# Mutating a nanobody against a TIGR03086 family metal-binding protein

The starting design is a nanobody (VHH) modelled against a TIGR03086 family metal-binding protein from an unclassified Rhodococcus. All complexes and binding outcomes described here are computed, not measured.

Target sequence: MTAPEQIDPRPIYRGATDWVTTLLRAVREDQHTLSTPCDEFDVLELSSHLVGTGGRIIAIAELGSPDSVSPISPDHDADTYARLADRAQQAWADDALLDKSIAGPWGESTGRFALWAYTNEALVHGWDLAVAIGQP

Starting binder: EVQLVESGGGLVQAGGSLRLSCVASGIGSGMPKAAWYRQPPGNERDWVATISRTSIYYADSVKGRFTVSRDNAKNTLYLQMNSLEPEDTATYYCWDLSNRIWGQGTLVTVSS

In silico complex, binder last:
Amino acid sequence: MTAPEQIDPRPIYRGATDWVTTLLRAVREDQHTLSTPCDEFDVLELSSHLVGTGGRIIAIAELGSPDSVSPISPDHDADTYARLADRAQQAWADDALLDKSIAGPWGESTGRFALWAYTNEALVHGWDLAVAIGQP
Amino acid sequence: EVQLVESGGGLVQAGGSLRLSCVASGIGSGMPKAAWYRQPPGNERDWVATISRTSIYYADSVKGRFTVSRDNAKNTLYLQMNSLEPEDTATYYCWDLSNRIWGQGTLVTVSS
């Protein structure tokens, strides 16, 4: 068994973002002010954060850094998120990106590590959203 | 109806400072979750800064030079821009997350 950082995260990221897309599609506008398990975010803010992280992972692939993309997007809708998820698969299609050295707030790491970190963001915040809107 | 109006733009020399304002009308609670964006001539809109209830975030290109603040009693968001450079030339827009509305923009031109 290889370490998690050597396993290809791209199929897992696809699965996570597909799930988050279904959650975002289920959000009703009258739920936007509901609290979430994440103290920082109500439902609208959490949805905007998910879209923001969806764009930031693309910026890492294309620009080497997420820093030009807000962690809280003006967009919060499922269609935007799904388009970003599809774009991310295209942006990360080059296997060499997984092994490329990326500097981040945690120090030097790889594109593989970054994509795993963003997969974890999608799963954890997907759970926060599901709880807040009453979805499984 | 909620409206956002930016002001304070203009022509300034490199190294100078400007303070932008974004006044919200039609709301009673201020702008607890808001952002500044900018659109350089002929380019796509770039993120500048975001303010939430608990945190303030800045794009790397403006960190240390720009400061966001707000005055909830006046329903006003501010962007203090110091050490301006020609690449800061853009139309600056405010965004209110809760109402999902943009302002009309204010032009900032930084000359060398």

Numbering is sequential along each chain and follows no antibody scheme. Binder W47, T50, Y57, Y37, W95 and W102 lie along the target loop from V69 to P74, with binder D60 close to the like-charged target D67. Binder K33 forms salt bridges with target D42 and E45. In CDR3, L97 rests on target helix residues L44, E45 and S48, while R100 pairs with target E29 and hydrogen-bonds to H76.

Each trial mutates the running best, and mutations are carried forward only when the prediction improves.

## Trial 1: S98I

The predicted interface of S98I is likely equal to that of the starting design. Serine and isoleucine at this CDR3 position both only graze target L44. The binder's L97 and R100 pick up contacts, without evident benefit.

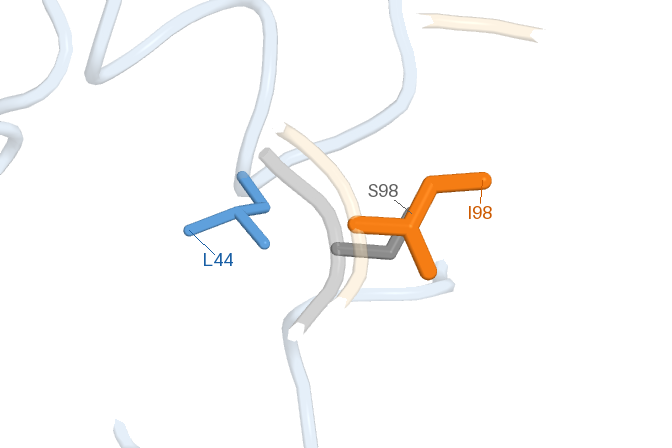
S98I beside target L44, with the old side chain gray, the new one orange and target residues blue. Each close-up shows one of several predicted models, with close polar atoms joined by dashes; a bond that most other predictions lack is treated as absent in the text.

## Trial 2: L97R

On this prediction, L97R would make binding much weaker. The CDR3 leucine covers target L44, E45 and S48. Arginine touches E45 and I72, gives up L44 and S48, and forms no salt bridge. The site appears to suit a compact hydrophobic side chain, despite the nearby acid.

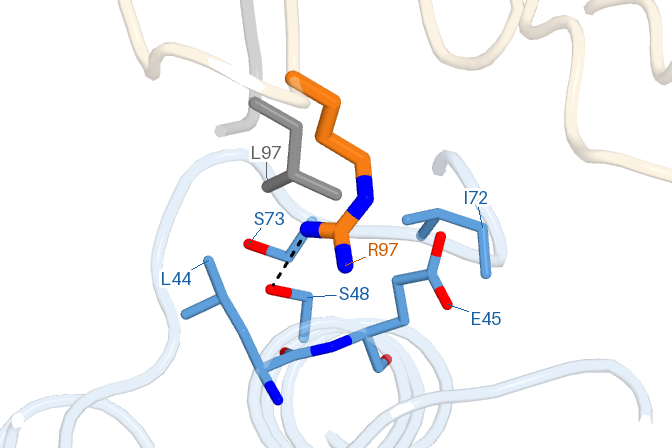
L97R with target L44, E45, S48 and I72.

## Trial 3: S98T

Carrying S98T, the binder is essentially unchanged in predicted binding. Threonine adds a methyl group but, like serine, only brushes target L44.

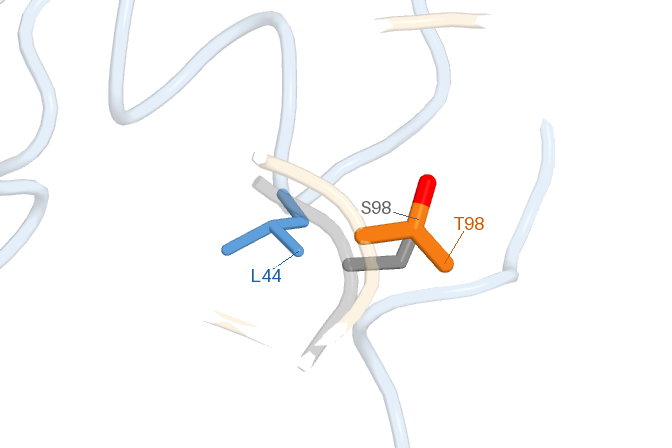
S98T next to target L44.

## Trial 4: S55H/Y57I

The S55H/Y57I variant is predicted to be detrimental. In CDR2, S55 has a marginal contact with target E40, whereas histidine has no steady partner. Y57 lies against target P71, which isoleucine scarcely reaches. Reduced cover of the proline may contribute, but the two effects are not separated.

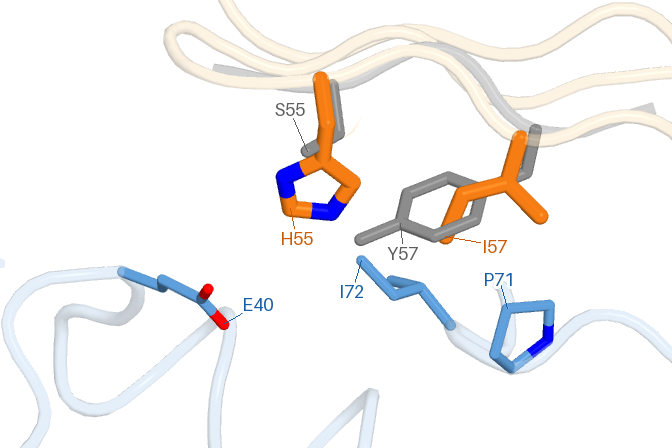
S55H/Y57I with target E40, P71 and I72.

## Trial 5: G28T/S52T

For G28T/S52T, the predicted consequence for complex formation is a gain, and the pair enters the running best. Position 28 in CDR1 has no steady target contact with either residue. In CDR2, T52 hydrogen-bonds to target E40, where serine had no stable partner.

Elsewhere, binder D60 gains a hydrogen bond to target S65, L97 reaches I72 and R100 reaches L44, while K33 loses its bridge to D42. Neither mutation can be credited alone.

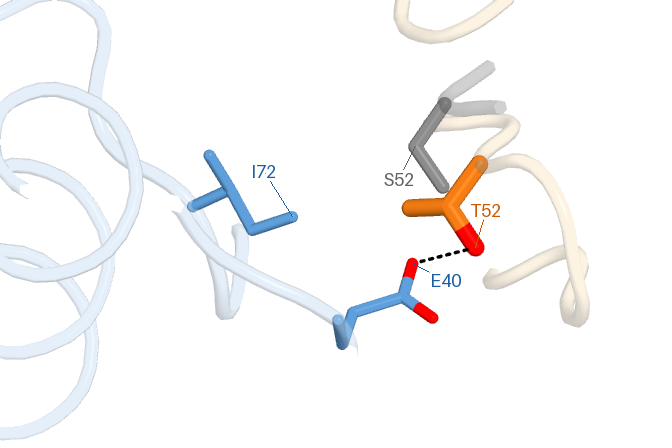
S52T with target E40 and I72.

## Trial 6: K33Q

The modelled interface of K33Q is likely better than that of the running best, and the mutation is kept. The CDR1 lysine contacts target E40 and forms a salt bridge with E45; glutamine simply rests against E45. Binder R53 now bridges to E45 and hydrogen-bonds to the E40 backbone. A neutral residue at 33 plausibly leaves this acidic patch to a better-placed cation.

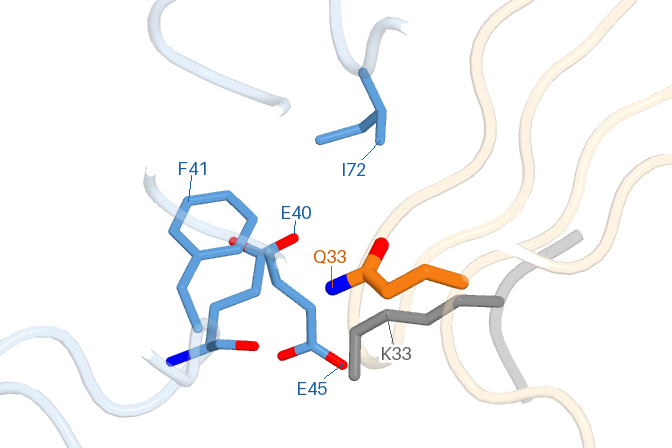
K33Q with target E40, F41, E45 and I72.

## Trial 7: Y57F

On this prediction, Y57F would make binding no different. Phenylalanine sits on target P71 as tyrosine does, suggesting that the hydroxyl adds little.

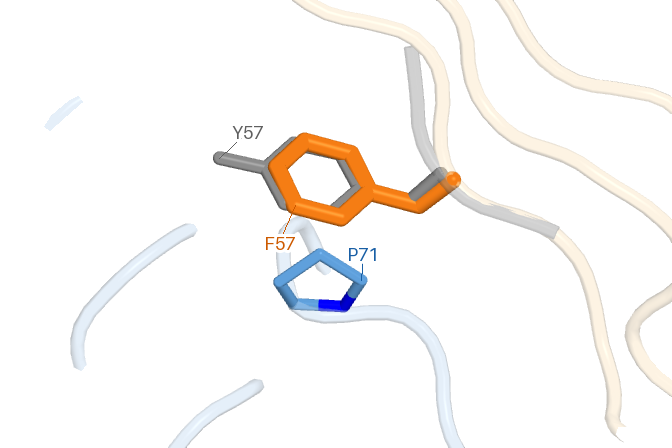
Y57F beside target P71.

## Trial 8: R53K/Y57A

With R53K/Y57A, the binder is impaired in predicted binding. Lysine keeps the charge at this CDR2 position but only skims target D39 and E40, losing both the E45 salt bridge and the hydrogen bond to the E40 backbone. Alanine still contacts target P71. Arginine's reach and multiple hydrogen-bond donors may matter, although the smaller residue at 57 could share the cost.

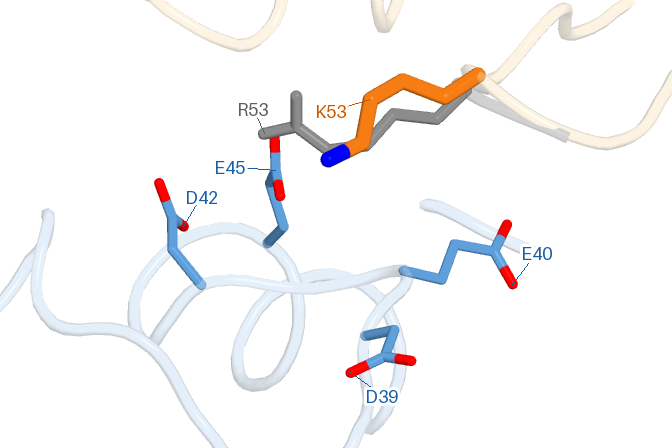
R53K with target D39, E40, D42 and E45.

## Trial 9: A59G

The A59G variant is computed to be inconsequential. This CDR2 position is at the fringe of target D67 with or without its methyl group.

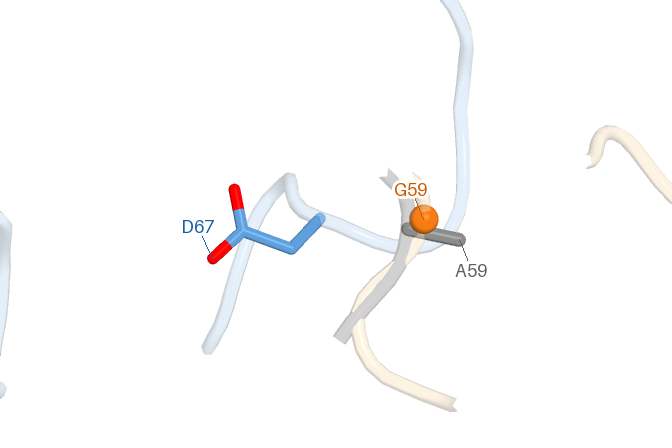
A59G near target D67.

## Trial 10: T50Q/W95V

The expected effect of T50Q/W95V on complex formation is a large loss. In CDR2, glutamine keeps threonine's contact with target I72 but not its hydrogen bond to S70. In CDR3, tryptophan lies on target P74, whereas valine has no steady contact. Binder D60 also loses a backbone hydrogen bond with target D67, and L97 leaves E45. The hold on the target loop seems to loosen at several points, with each mutation's share unknown.

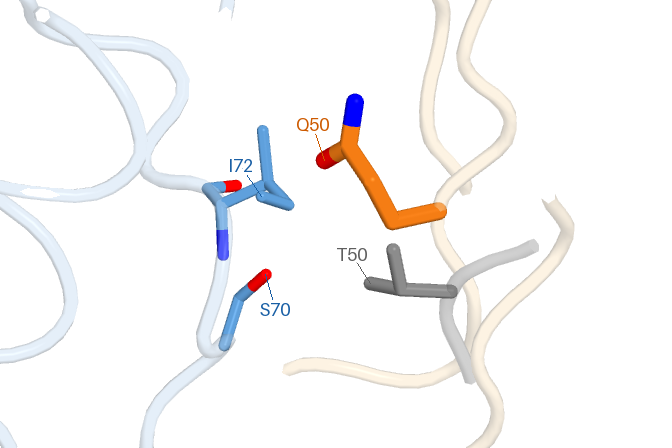
T50Q with target S70 and I72.

## Trial 11: S98R

The predicted interface of S98R is likely better than that of the running best, so the mutation is carried forward. Serine only grazes target L44 and E45, whereas arginine forms a salt bridge with E45. Binder T50 additionally contacts target P71, and W95 extends onto I72 and S73. A long cation seems to supply what isoleucine and threonine could not, a partner for the acid.

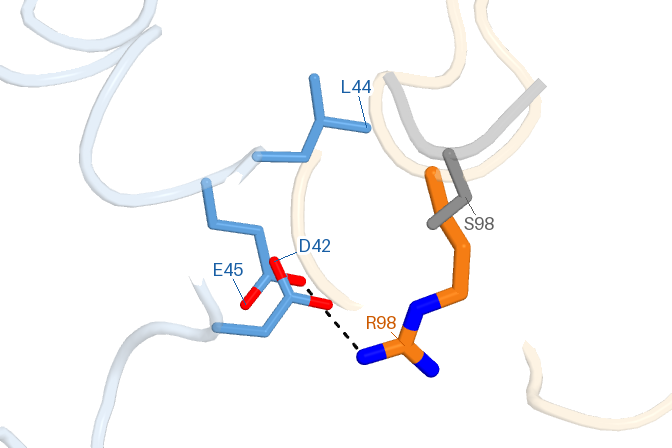
S98R with target D42, L44 and E45.

## Trial 12: Y57W/Y58A

On this prediction, Y57W/Y58A would leave binding about the same. Tryptophan retains target P71 and also reaches R56, while position 58 remains at the edge of target D67. Binder R98 adds a bridge to target D42, but the extra contacts bring no net advantage.

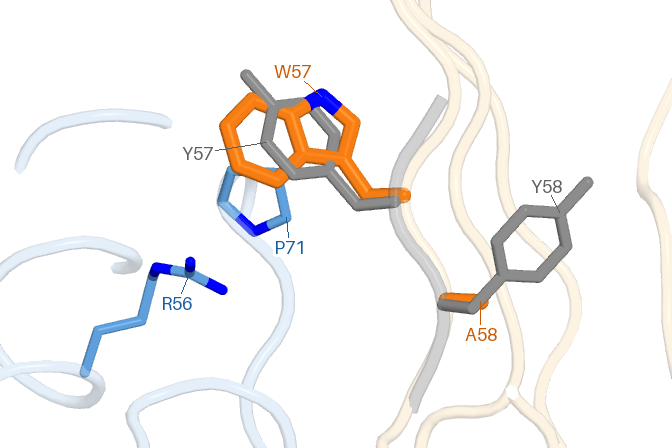
Y57W/Y58A with target R56 and P71.

## Trial 13: T52I/W95I

Carrying T52I/W95I, the binder is impaired in modelled binding. T52 has no steady contact in the current running best, and isoleucine there reaches target E45 and I72. At 95, however, isoleucine touches only P74, where tryptophan spans target I72, S73 and P74.

Binder W47, T50 and T54 each lose a contact, while Q33, L97 and R98 gain one. Losing the broad indole ring is a plausible cause, though it is not tested alone.

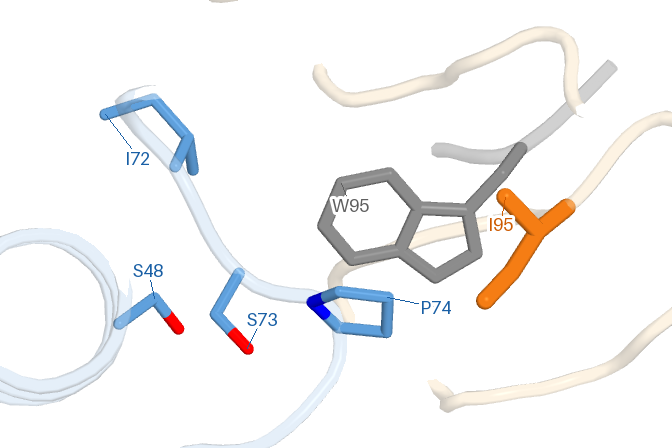
W95I with target S48, I72, S73 and P74.

## Trial 14: T54Y

The T54Y variant is predicted to be neutral. The CDR2 threonine hydrogen-bonds to target E40; tyrosine bonds to D39 instead and lies against both acids. Binder T52 regains its bond to E40, and Q33 touches target F41. One polar arrangement appears to substitute for another.

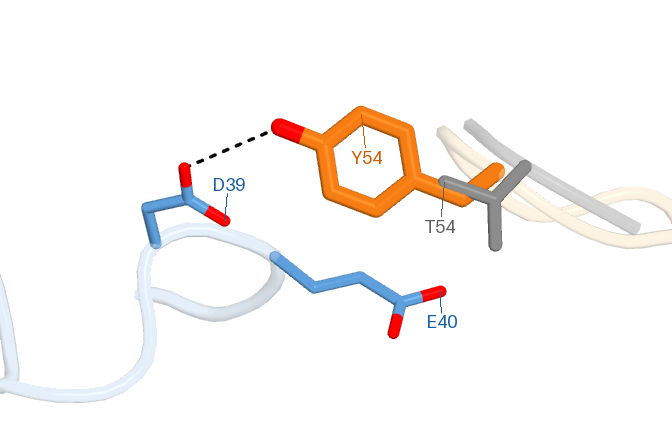
T54Y with target D39 and E40.

## Trial 15: Y57V

For Y57V, complex formation is predicted to show no real difference. Valine maintains the contact with target P71, so an aromatic ring seems unnecessary. This tolerance also cautions against blaming position 57 alone in trials 4 and 8.

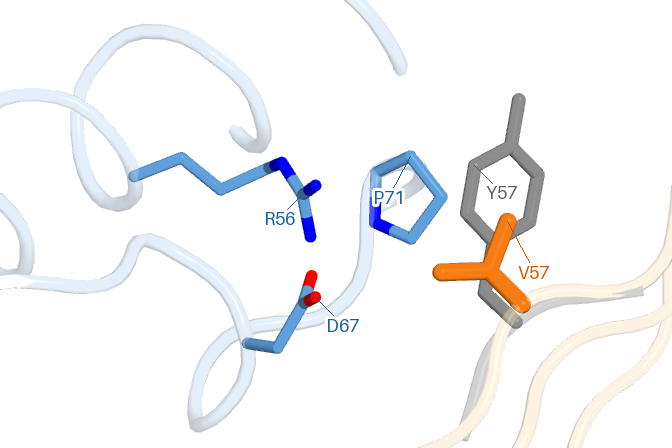
Y57V with target R56, D67 and P71.

## Trial 16: R98V

The modelled interface of R98V is likely far worse than that of the running best. Valine cannot pair with target E45 and only brushes L44. Binder R53 loses its bond to the target E40 backbone, W47 leaves D67 and T50 leaves P71. New contacts from binder Q33, T52 and R53 do not compensate. Together with trial 11, this points to the R98 salt bridge as a support for the wider interface.

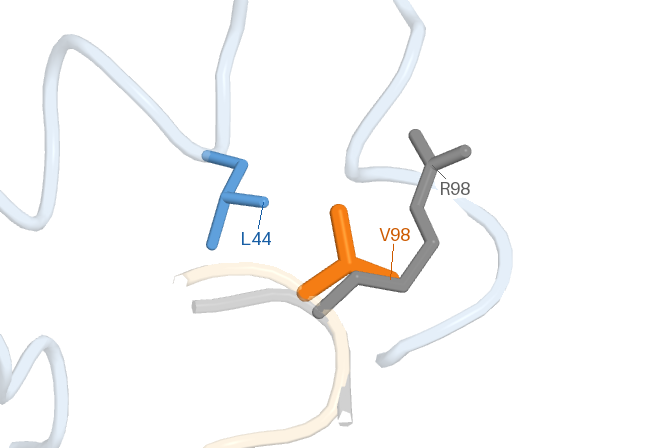
R98V near target L44, with the old binder laid onto the new pose.

## Trial 17: R53S/W95H

On this prediction, R53S/W95H would make binding weaker. Serine loses all of arginine's contacts with target E40 and E45. Histidine keeps target P74 but does not cover I72 or S73. Binder W47, T50 and D60 also shed contacts, although R98 adds a bridge to target D42. Both the acidic patch and the loop are affected, so either mutation could be responsible.

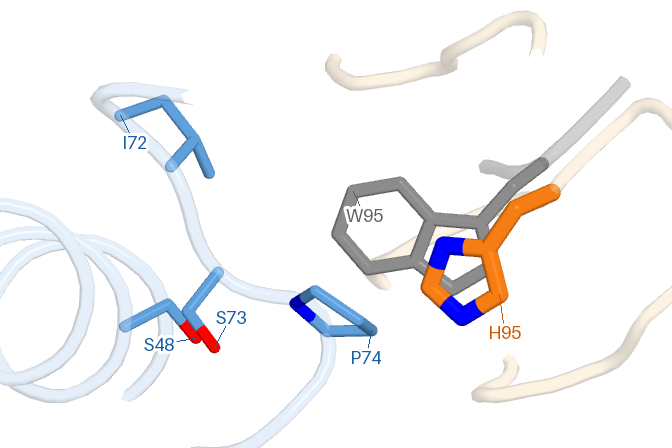
W95H with target S48, I72, S73 and P74.

## Trial 18: Y58P

With Y58P, the binder is about unchanged in predicted binding. Tyrosine and proline alike make only a glancing contact with target D67, consistent with a peripheral role for this CDR2 position.

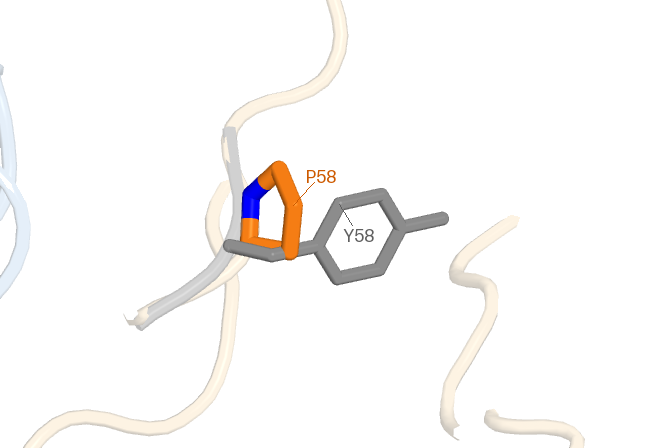
Y58P, with no target residue close enough to be drawn.

## The final design and what the target favors

The best design overall is that of trial 11, carrying G28T/K33Q/S52T/S98R. Its predicted binding is far better than that of the start, and its interface is modelled with confidence.

Final binder: EVQLVESGGGLVQAGGSLRLSCVASGITSGMPQAAWYRQPPGNERDWVATITRTSIYYADSVKGRFTVSRDNAKNTLYLQMNSLEPEDTATYYCWDLRNRIWGQGTLVTVSS

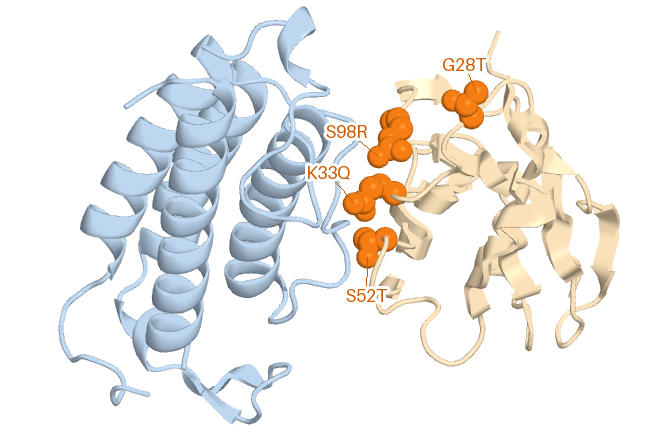
The whole final complex, with the target pale blue, the binder pale orange and side chains that differ from the start as orange spheres.

At the acidic patch around target E40 and E45, the predictions favor arginine at binder 98 and neutral glutamine over lysine at 33. They also appear to favor arginine at 53, although it is only replaced in double mutants. Placement matters more than added charge: position 97, against target L44, S48 and I72, does much better with leucine than with arginine.

Along the target loop from D67 to P74, the favored design offers broad aromatic surfaces at binder Y37, W47, W95 and W102, and a short hydrogen-bonding threonine at 50. Every variant that shrinks W95 fares worse, always alongside a second mutation. Binder D60 and K63 engage target S65 and D67 between them, and R100 pairs with E29; these positions are not varied.

Binder positions 54, 57, 58 and 59 tolerate several substitutions without predicted gain. The predictions argue against a charge at 97, a short uncharged residue at 98, and changes that give up the reach of R53 or the grip of T50 and W95 on the loop.